Nanobody design against an Actinophytocola putative secreted protein

Target, a putative secreted protein from Actinophytocola: MTLALPENPATGFRWRLTSPLAVVSDEYFPSGTAPGGAGERVFVLLVAAAGRHEVLAELTRPWESTVKDVRTFVVDAS

Starting nanobody, numbered sequentially along the chain: QVQLQESGGGLEQPGGSLRLSCATSGVTSSIDSVGWYRQAPGKQRELVATFSNDGVKVYADFVEGRFTISRDNAKNTVYLQMNGLRPEDTAVYYCHANVWDSSRRIYESYWGQGTQVTVSS

In silico complex, binder last:
């Protein structure tokens, strides 16, 4: 499954996940309807087990300790 | 490529309900997920819920069980049933599709034009 989060790479902030599900890929992709605009970071997660999984996403810069945004998601695999 | 048509927004009272619809058309076989984001004035766009083509559902934690995402594949339509509406749910709700482009080997995002949801007493 994919989890797509809006991201503006020009700011240097990047989404990072804390996930019980294995993260298979983590890449930035442009918007298809707004060329040249902000795109999304797409995480591909492996859902190998049924149930509810909590995923934490933090918008951070690698050279700063500041977290600009925090989102929590419930992944419902049933 | 992919077109998204939202409907179902409107004005509600706290505790009320709305059902949003997102009809998809075009090259729908390449859609990996369809879902809903919202943006209130002065805030960043945030994920509300998604429904992946493998049947996995994702909800933001602020939904707290009040919203349910569902899909009717025969109609190429994704629904968001919004119950227990609160004033903080006031926002423009956008349908979003994440699409795999196999020729370019990238994911692309497609957005609808948005539908206004207003919750006030």
């Amino acid at each position: 499954m994919t989890l797509a989060l809006p991201e503006n790479p020009a700011t240097g902030f990047r989404w990072r996940l804390t996930s019980p599900l294995a993260v298979v890929s983590d890449e930035y992709f442009p918007s298809g309807t707004a060329p040249g605009g902000a795109g999304e970071r797409v995480f591909v997660l492996l859902v190998a087990a049924a149930g509810r999984h909590e995923v934490l996403a933090e918008l951070t810069r690698p050279w700063e300790s500041t977290v600009k945004d925090v989102r929590t998601f419930v992944v419902d695999a049933s | 490529q992919v077109q998204l048509q939202e409907s179902g927004g409107g004005l509600e009272q706290p505790g009320g309900s709305l059902r949003l619809s997102c009809a998809t058309s075009g090259v729908t076989s390449s859609i990996d997920s369809v879902g809903w984001y919202r943006q209130a004035p002065g805030k960043q766009r945030e994920l509300v819920a998604t429904f992946s083509n493998d049947g996995v559902k994702v909800y933001a934690d602020f939904v707290e069980g009040r919203f349910t995402i569902s899909r009717d594949n025969a109609k190429n339509t994704v629904y968001l049933q919004m119950n227990g509406l609160r004033p903080e749910d006031t926002a423009v709700y956008y349908c979003h599709a994440n699409v795999w482009d196999s020729s370019r080997r990238i994911y692309e995002s497609y957005w609808g034009q948005g539908t206004q949801v207003t919750v006030s007493s």

All structures and binding effects here are computed, and only experiments could confirm them.

Round 1. Ser33Gly in CDR1 with Lys57Glu in CDR2 comes out far behind the starting design in the prediction. Ser33 only grazes target Thr2, while Lys57 hydrogen-bonds backbone to backbone with target Asp76. The variant has no reliable pose. Glutamate may repel Asp76, though the glycine could also contribute.

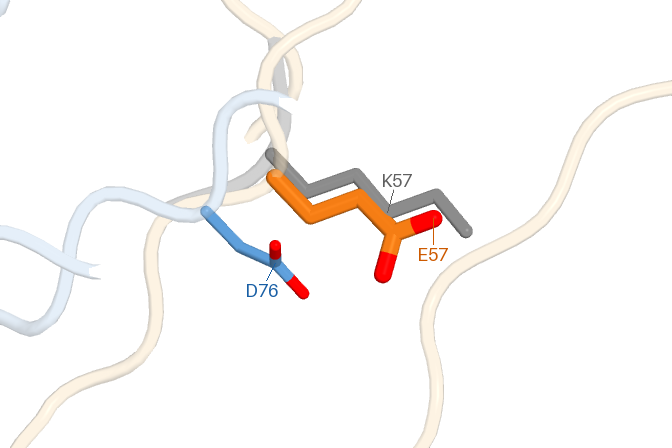
Lys57Glu overlaid on the earlier pose near target Asp76, with the old side chain gray, the new one orange and target residues blue. Dashes in these pictures mark polar contacts in a single prediction; the text goes by what most predictions agree on, which may be fewer bonds.

Round 2. The calculation strongly disfavors Val58Thr in CDR2 with Tyr107Asp in CDR3. Val58 rests against target Met1 and Phe73, and Tyr107 covers target Thr2, Phe29, Val42 and Val44. Both swaps bring polar groups to largely hydrophobic surfaces, which may be why no convincing complex emerges.

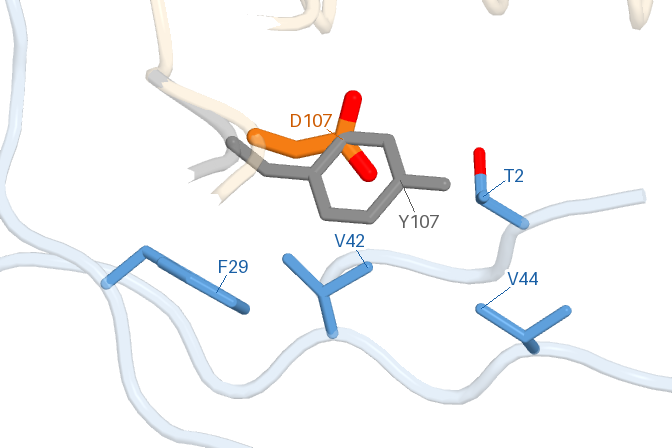
Tyr107Asp overlaid on the earlier pose, with target Thr2, Phe29, Val42 and Val44.

Round 3. Asp32Phe in CDR1 with Ser109Asn in CDR3 falls far behind in the prediction. Asp32 hydrogen-bonds to target Thr2, which a phenylalanine side chain cannot do. Ser109 bonds to target Glu40 and pairs its backbone with target Gly32 and Thr33. The variant's placement is uncertain, and either swap could be responsible.

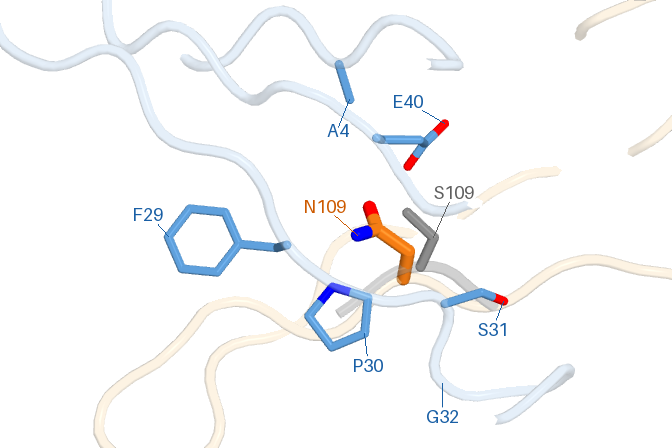
Ser109Asn overlaid on the earlier pose, with target Phe29, Gly32 and Glu40.

Round 4. Val56Leu and Val58Ala, both in CDR2, are disfavored by the calculation. Leu56 keeps the valine's contacts with target Met1 and Val47 and adds Ala77, but Ala58 trades target Met1 and Phe73 for Val75. Binder Asn98 and Tyr107 also lose touch with target Thr2. The longer leucine may not make up for the packing that alanine gives away.

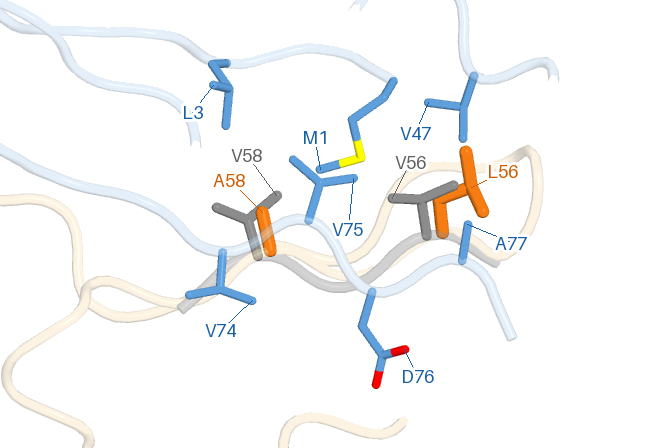
Val56Leu and Val58Ala with target Met1, Val47, Val75 and Ala77.

Round 5. On its own, Lys57Trp in CDR2 comes out far behind in the prediction. The backbone pairing with target Asp76 gives way to an uncertain pose. Although that bond uses main-chain atoms, the side chain evidently matters, perhaps because a flexible, positive lysine suits the neighboring aspartate better than tryptophan or glutamate does.

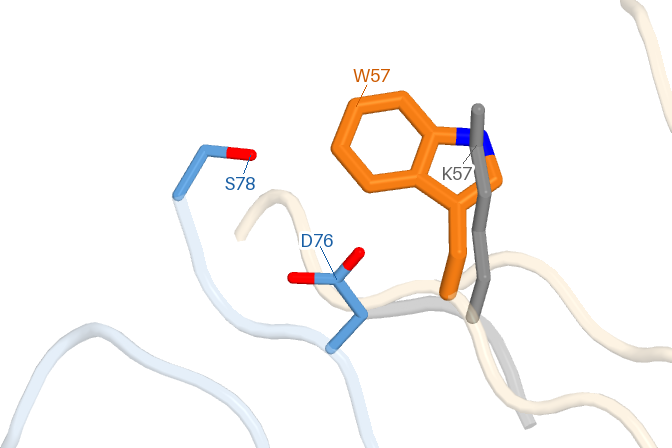
Lys57Trp with target Asp76 and Ser78.

Round 6. Ser102Pro in CDR3 comes out about level in the prediction and is not kept. Neither residue makes lasting contact with the target, so this part of the loop seems to tolerate the stiffer proline without benefiting from it.

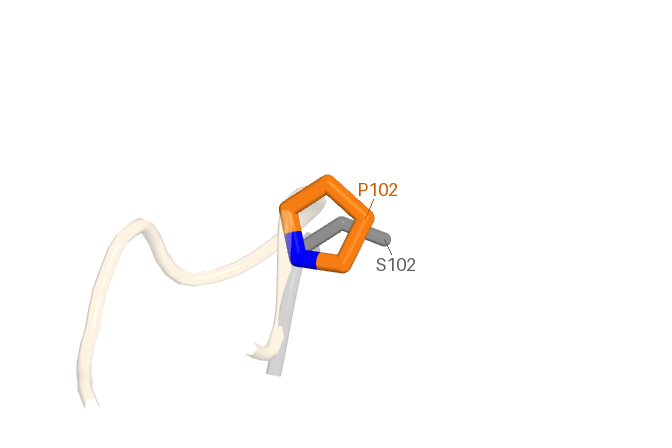
Ser102Pro, with no target residue near enough to draw.

Round 7. Ser33Arg in CDR1 with Ser109Asn in CDR3 is heavily disfavored by the calculation. Arginine adds bulk where serine just brushes target Thr2, and asparagine replaces the serine that bonds to target Gly32, Thr33 and Glu40. No dependable pose results. Sharing Asn109 with round 3 casts suspicion on that residue without isolating it.

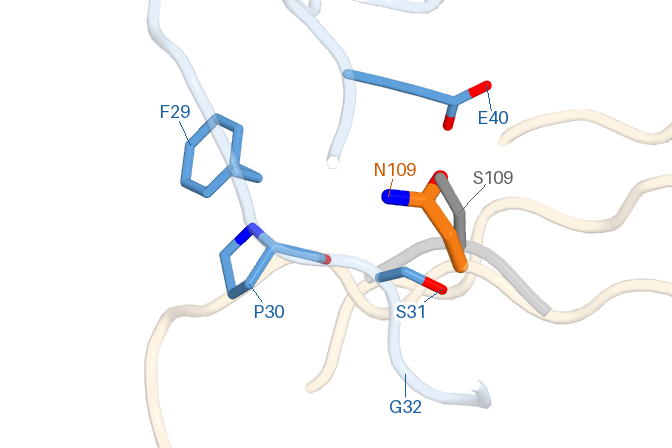
Ser109Asn overlaid on the earlier pose, with target Pro30, Gly32 and Glu40.

Round 8. Ile106Arg and Glu108Asp, both in CDR3, come out ahead in the prediction and become the current lead. Like isoleucine, Arg106 lies against target Phe29, and it adds a hydrogen bond to the backbone of target Pro30. The shorter Asp108 leaves target Gly32, and binder His96 loses its hold on target Glu40. Arginine's nonpolar stem and polar tip plausibly explain the gain, but the swaps are not separated.

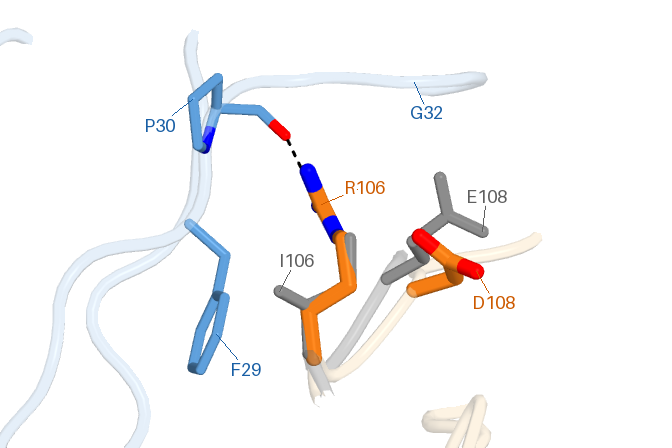
Ile106Arg and Glu108Asp with target Phe29, Pro30 and Gly32.

Round 9. Tyr59Met in CDR2 leaves the design far behind the current lead in the prediction. Tyr59 pairs backbone to backbone with target Val74, whereas Met59 has no stable contact and the pose shifts. The aromatic ring may help hold this stretch of the binder in register with the target strand.

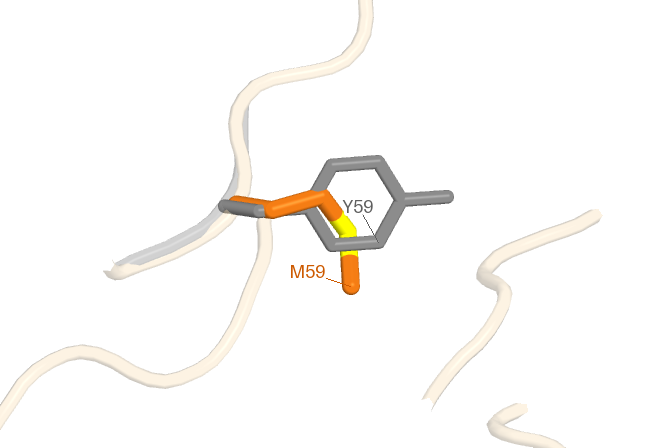
Tyr59Met with the old binder overlaid on the new pose and no target residue near enough to draw.

Round 10. The calculation disfavors Ser109Leu with Tyr110Asn, both in CDR3. Leu109 leans on target Glu40 but lacks the serine's hydrogen bonds to that residue and to target Thr33. Position 110 has no persistent contact before or after. Binder Tyr37 also comes off target Pro6, and Arg106 loses its bond to target Pro30. A bulky hydrophobic group may fit poorly beside the charged Glu40.

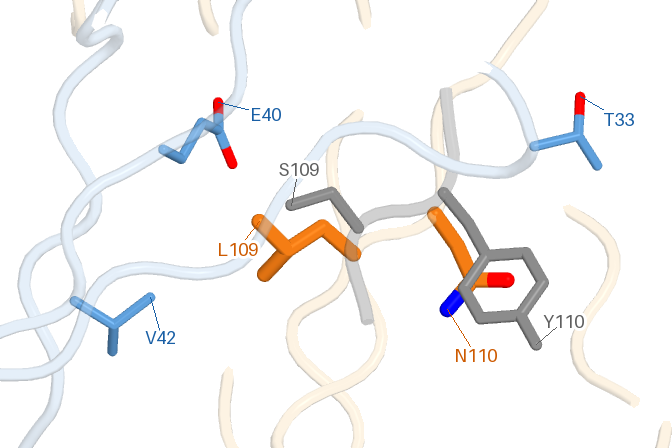
Ser109Leu and Tyr110Asn with target Thr33, Glu40 and Val42.

Round 11. Ser33Asn in CDR1 with Tyr107Arg in CDR3 comes out behind in the prediction. Asn33 gains hydrogen bonds to target Thr2 as binder Asp32 loses its own, and binder Ser52 meets target Met1. Arg107 only skims target Thr2 and Phe29, abandoning Val42 and Val44, while Arg106 releases target Phe29 and Pro30. The lost hydrophobic packing probably outweighs the new bonds.

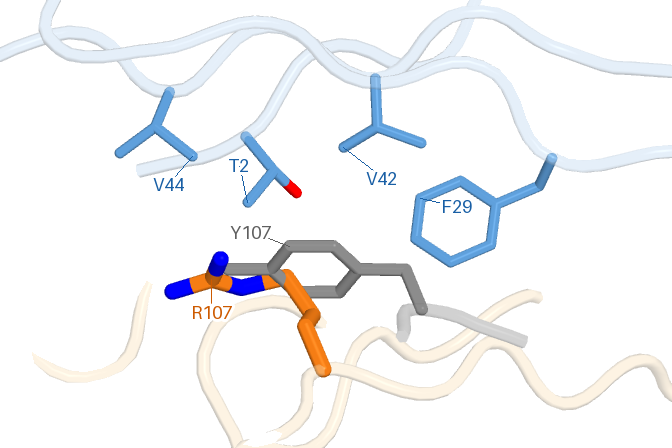
Tyr107Arg with target Thr2, Phe29, Val42 and Val44.

Round 12. Gly55Lys in CDR2 is strongly disfavored by the calculation. Glycine hardly reaches target Asp76, while Lys55 forms backbone hydrogen bonds with target Ser78. Binder Ser52 and Val58 gain packing on target Met1 and Val75, respectively, but Arg106 loses its bond to target Pro30 and Tyr107 leaves target Thr2. These trades do not readily explain so large a drop; the loop may need glycine's backbone freedom.

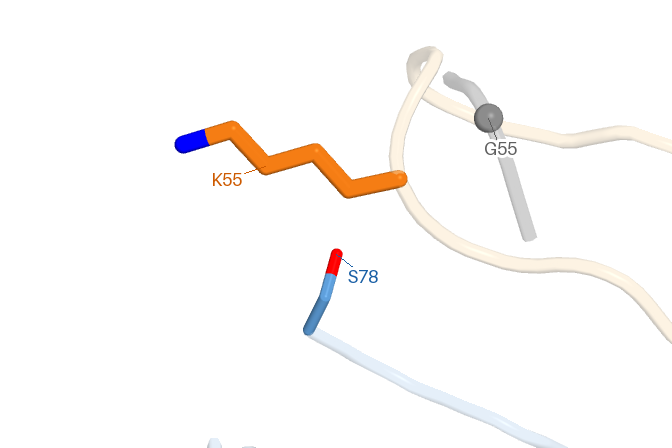
Gly55Lys with target Ser78.

Round 13. Asn53Ser in CDR2 with Ser109Gly in CDR3 is favored by the calculation, and both join the current lead. Position 53 has no regular target contact either way. Gly109 gives up the serine's bonds to target Thr33 and Glu40, barely meeting the latter. However, binder His96 regains its packing and hydrogen bond with Glu40, and binder Trp111 bonds to it too. Removing the side chain may make room for these neighbors, though Ser53 could share the credit.

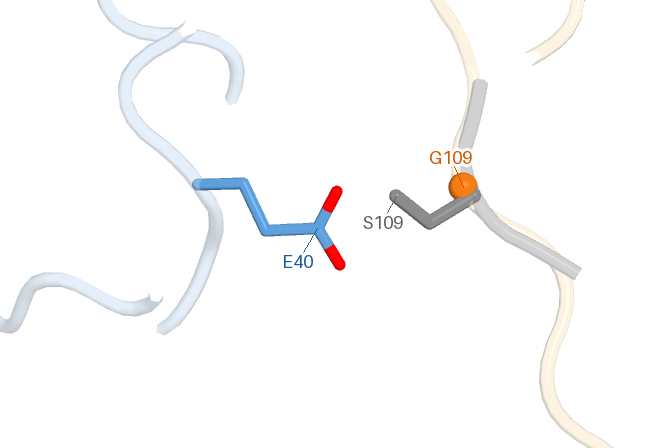
Ser109Gly with target Glu40.

Round 14. Arg106Ile and Gly109Ser, which restore starting residues in CDR3, come out behind in the prediction. Ile106 still contacts target Phe29 but cannot bond to the Pro30 backbone as arginine does. Ser109 recovers its bond to target Glu40, while binder Trp111 loses its own. This supports keeping Arg106 and Gly109 together without showing which matters more.

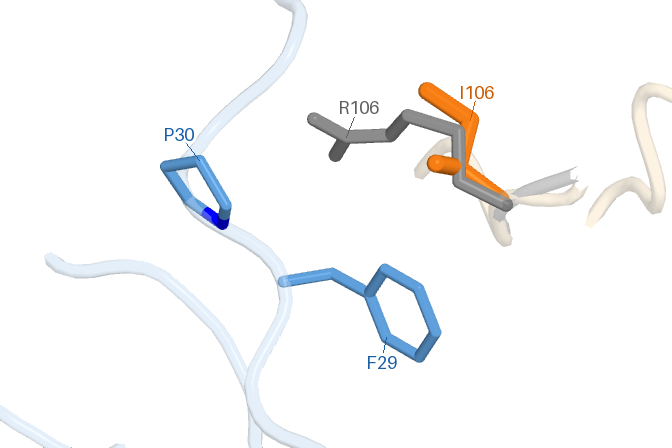
Arg106Ile with target Phe29 and Pro30.

Round 15. Lys57Trp in CDR2 with Tyr107Met in CDR3 trails far behind in the prediction. The binder adopts a different pose, and the pairing of position 57 with target Asp76 is gone. Met107 leaves the tyrosine's patch around target Phe29 for Val23, Asp26 and Phe43, with a backbone bond to Asp26. Trp57 is already damaging alone in round 5, so little can be inferred about methionine.

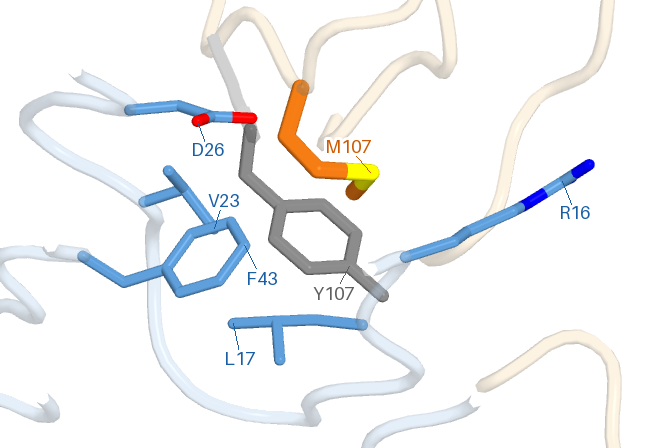
Tyr107Met with target Val23, Asp26 and Phe43, the old binder overlaid on the new pose.

Round 16. The calculation sharply disfavors Gly109Asn in CDR3. Glycine sits just within reach of target Glu40, and with asparagine no credible pose is found. This isolates the residue suspected in rounds 3 and 7. Crowding may contribute, but leucine retains a pose in round 10, so size alone is unlikely to explain it.

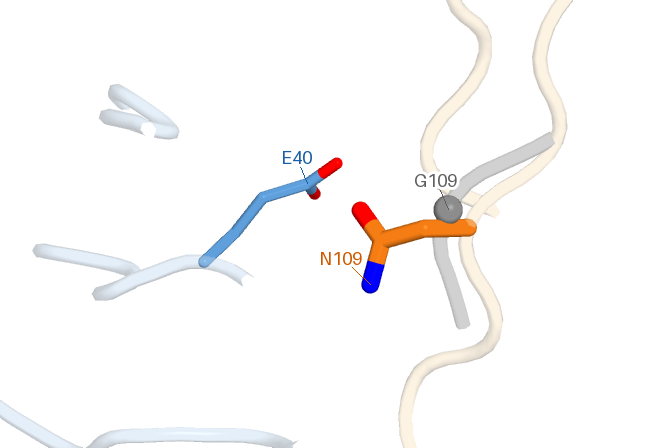
Gly109Asn overlaid on the earlier pose, with target Glu40.

Round 17. Asn98Leu in CDR3 comes out ahead in the prediction and is carried forward. Asparagine hydrogen-bonds to target Thr2, whereas leucine nestles against Thr2, Ala4 and Val42. Binder Trp111 loses its bond to target Glu40, yet the design still gains, suggesting that this largely nonpolar patch rewards hydrophobic coverage more than a polar bond.

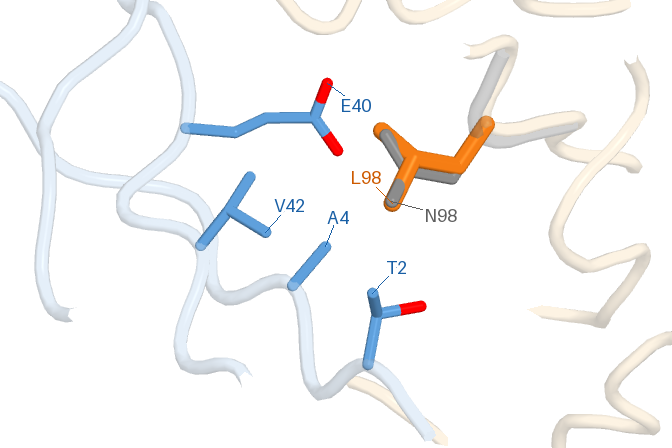
Asn98Leu with target Thr2, Ala4, Glu40 and Val42.

The best design overall carries Asn53Ser, Asn98Leu, Ile106Arg, Glu108Asp and Ser109Gly. It comes out far ahead of the start in the prediction, with a confidently modelled interface.

Final nanobody: QVQLQESGGGLEQPGGSLRLSCATSGVTSSIDSVGWYRQAPGKQRELVATFSSDGVKVYADFVEGRFTISRDNAKNTVYLQMNGLRPEDTAVYYCHALVWDSSRRRYDGYWGQGTQVTVSS

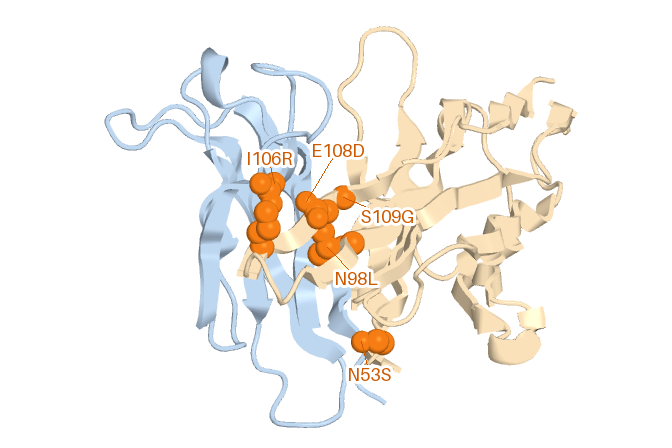
The whole final complex, with the target pale blue, the binder pale orange and side chains that differ from the start as orange spheres.

Against this target, the predictions favor a binder that pairs with an exposed strand and covers the nonpolar surfaces nearby. Binder Lys57, Tyr59 and Asp61 bond through their backbones to target Asp76, Val74 and Thr72. Binder Val56 covers target Met1, while Leu47, Val58 and Ala60 gather on target Phe73. Polar anchors join binder Asp32 to target Thr2, Tyr37 to the Ala4 backbone and His96 to Glu40, and binder Glu46 forms a salt bridge with target Arg71. The framework contacts among these are never varied directly.

In CDR3, the calculations favor hydrophobic Leu98 and aromatic Tyr107 over the target patch formed by Thr2, Ala4, Phe29 and Val42. Only the leucine's gain is isolated. Long-chained Arg106 beside target Phe29 and minimal Gly109 beside target Glu40 each arrive with a partner swap, and the final model keeps the arginine's packing but not its bond to Pro30.

The clearest swaps to avoid on these predictions are Gly55Lys, Lys57Trp, Tyr59Met and asparagine at binder position 109. Charged residues at 107 and smaller or more polar ones at 58 also fare poorly, though only in paired swaps. New hydrogen bonds do not guarantee better predicted binding, particularly when packing is lost elsewhere.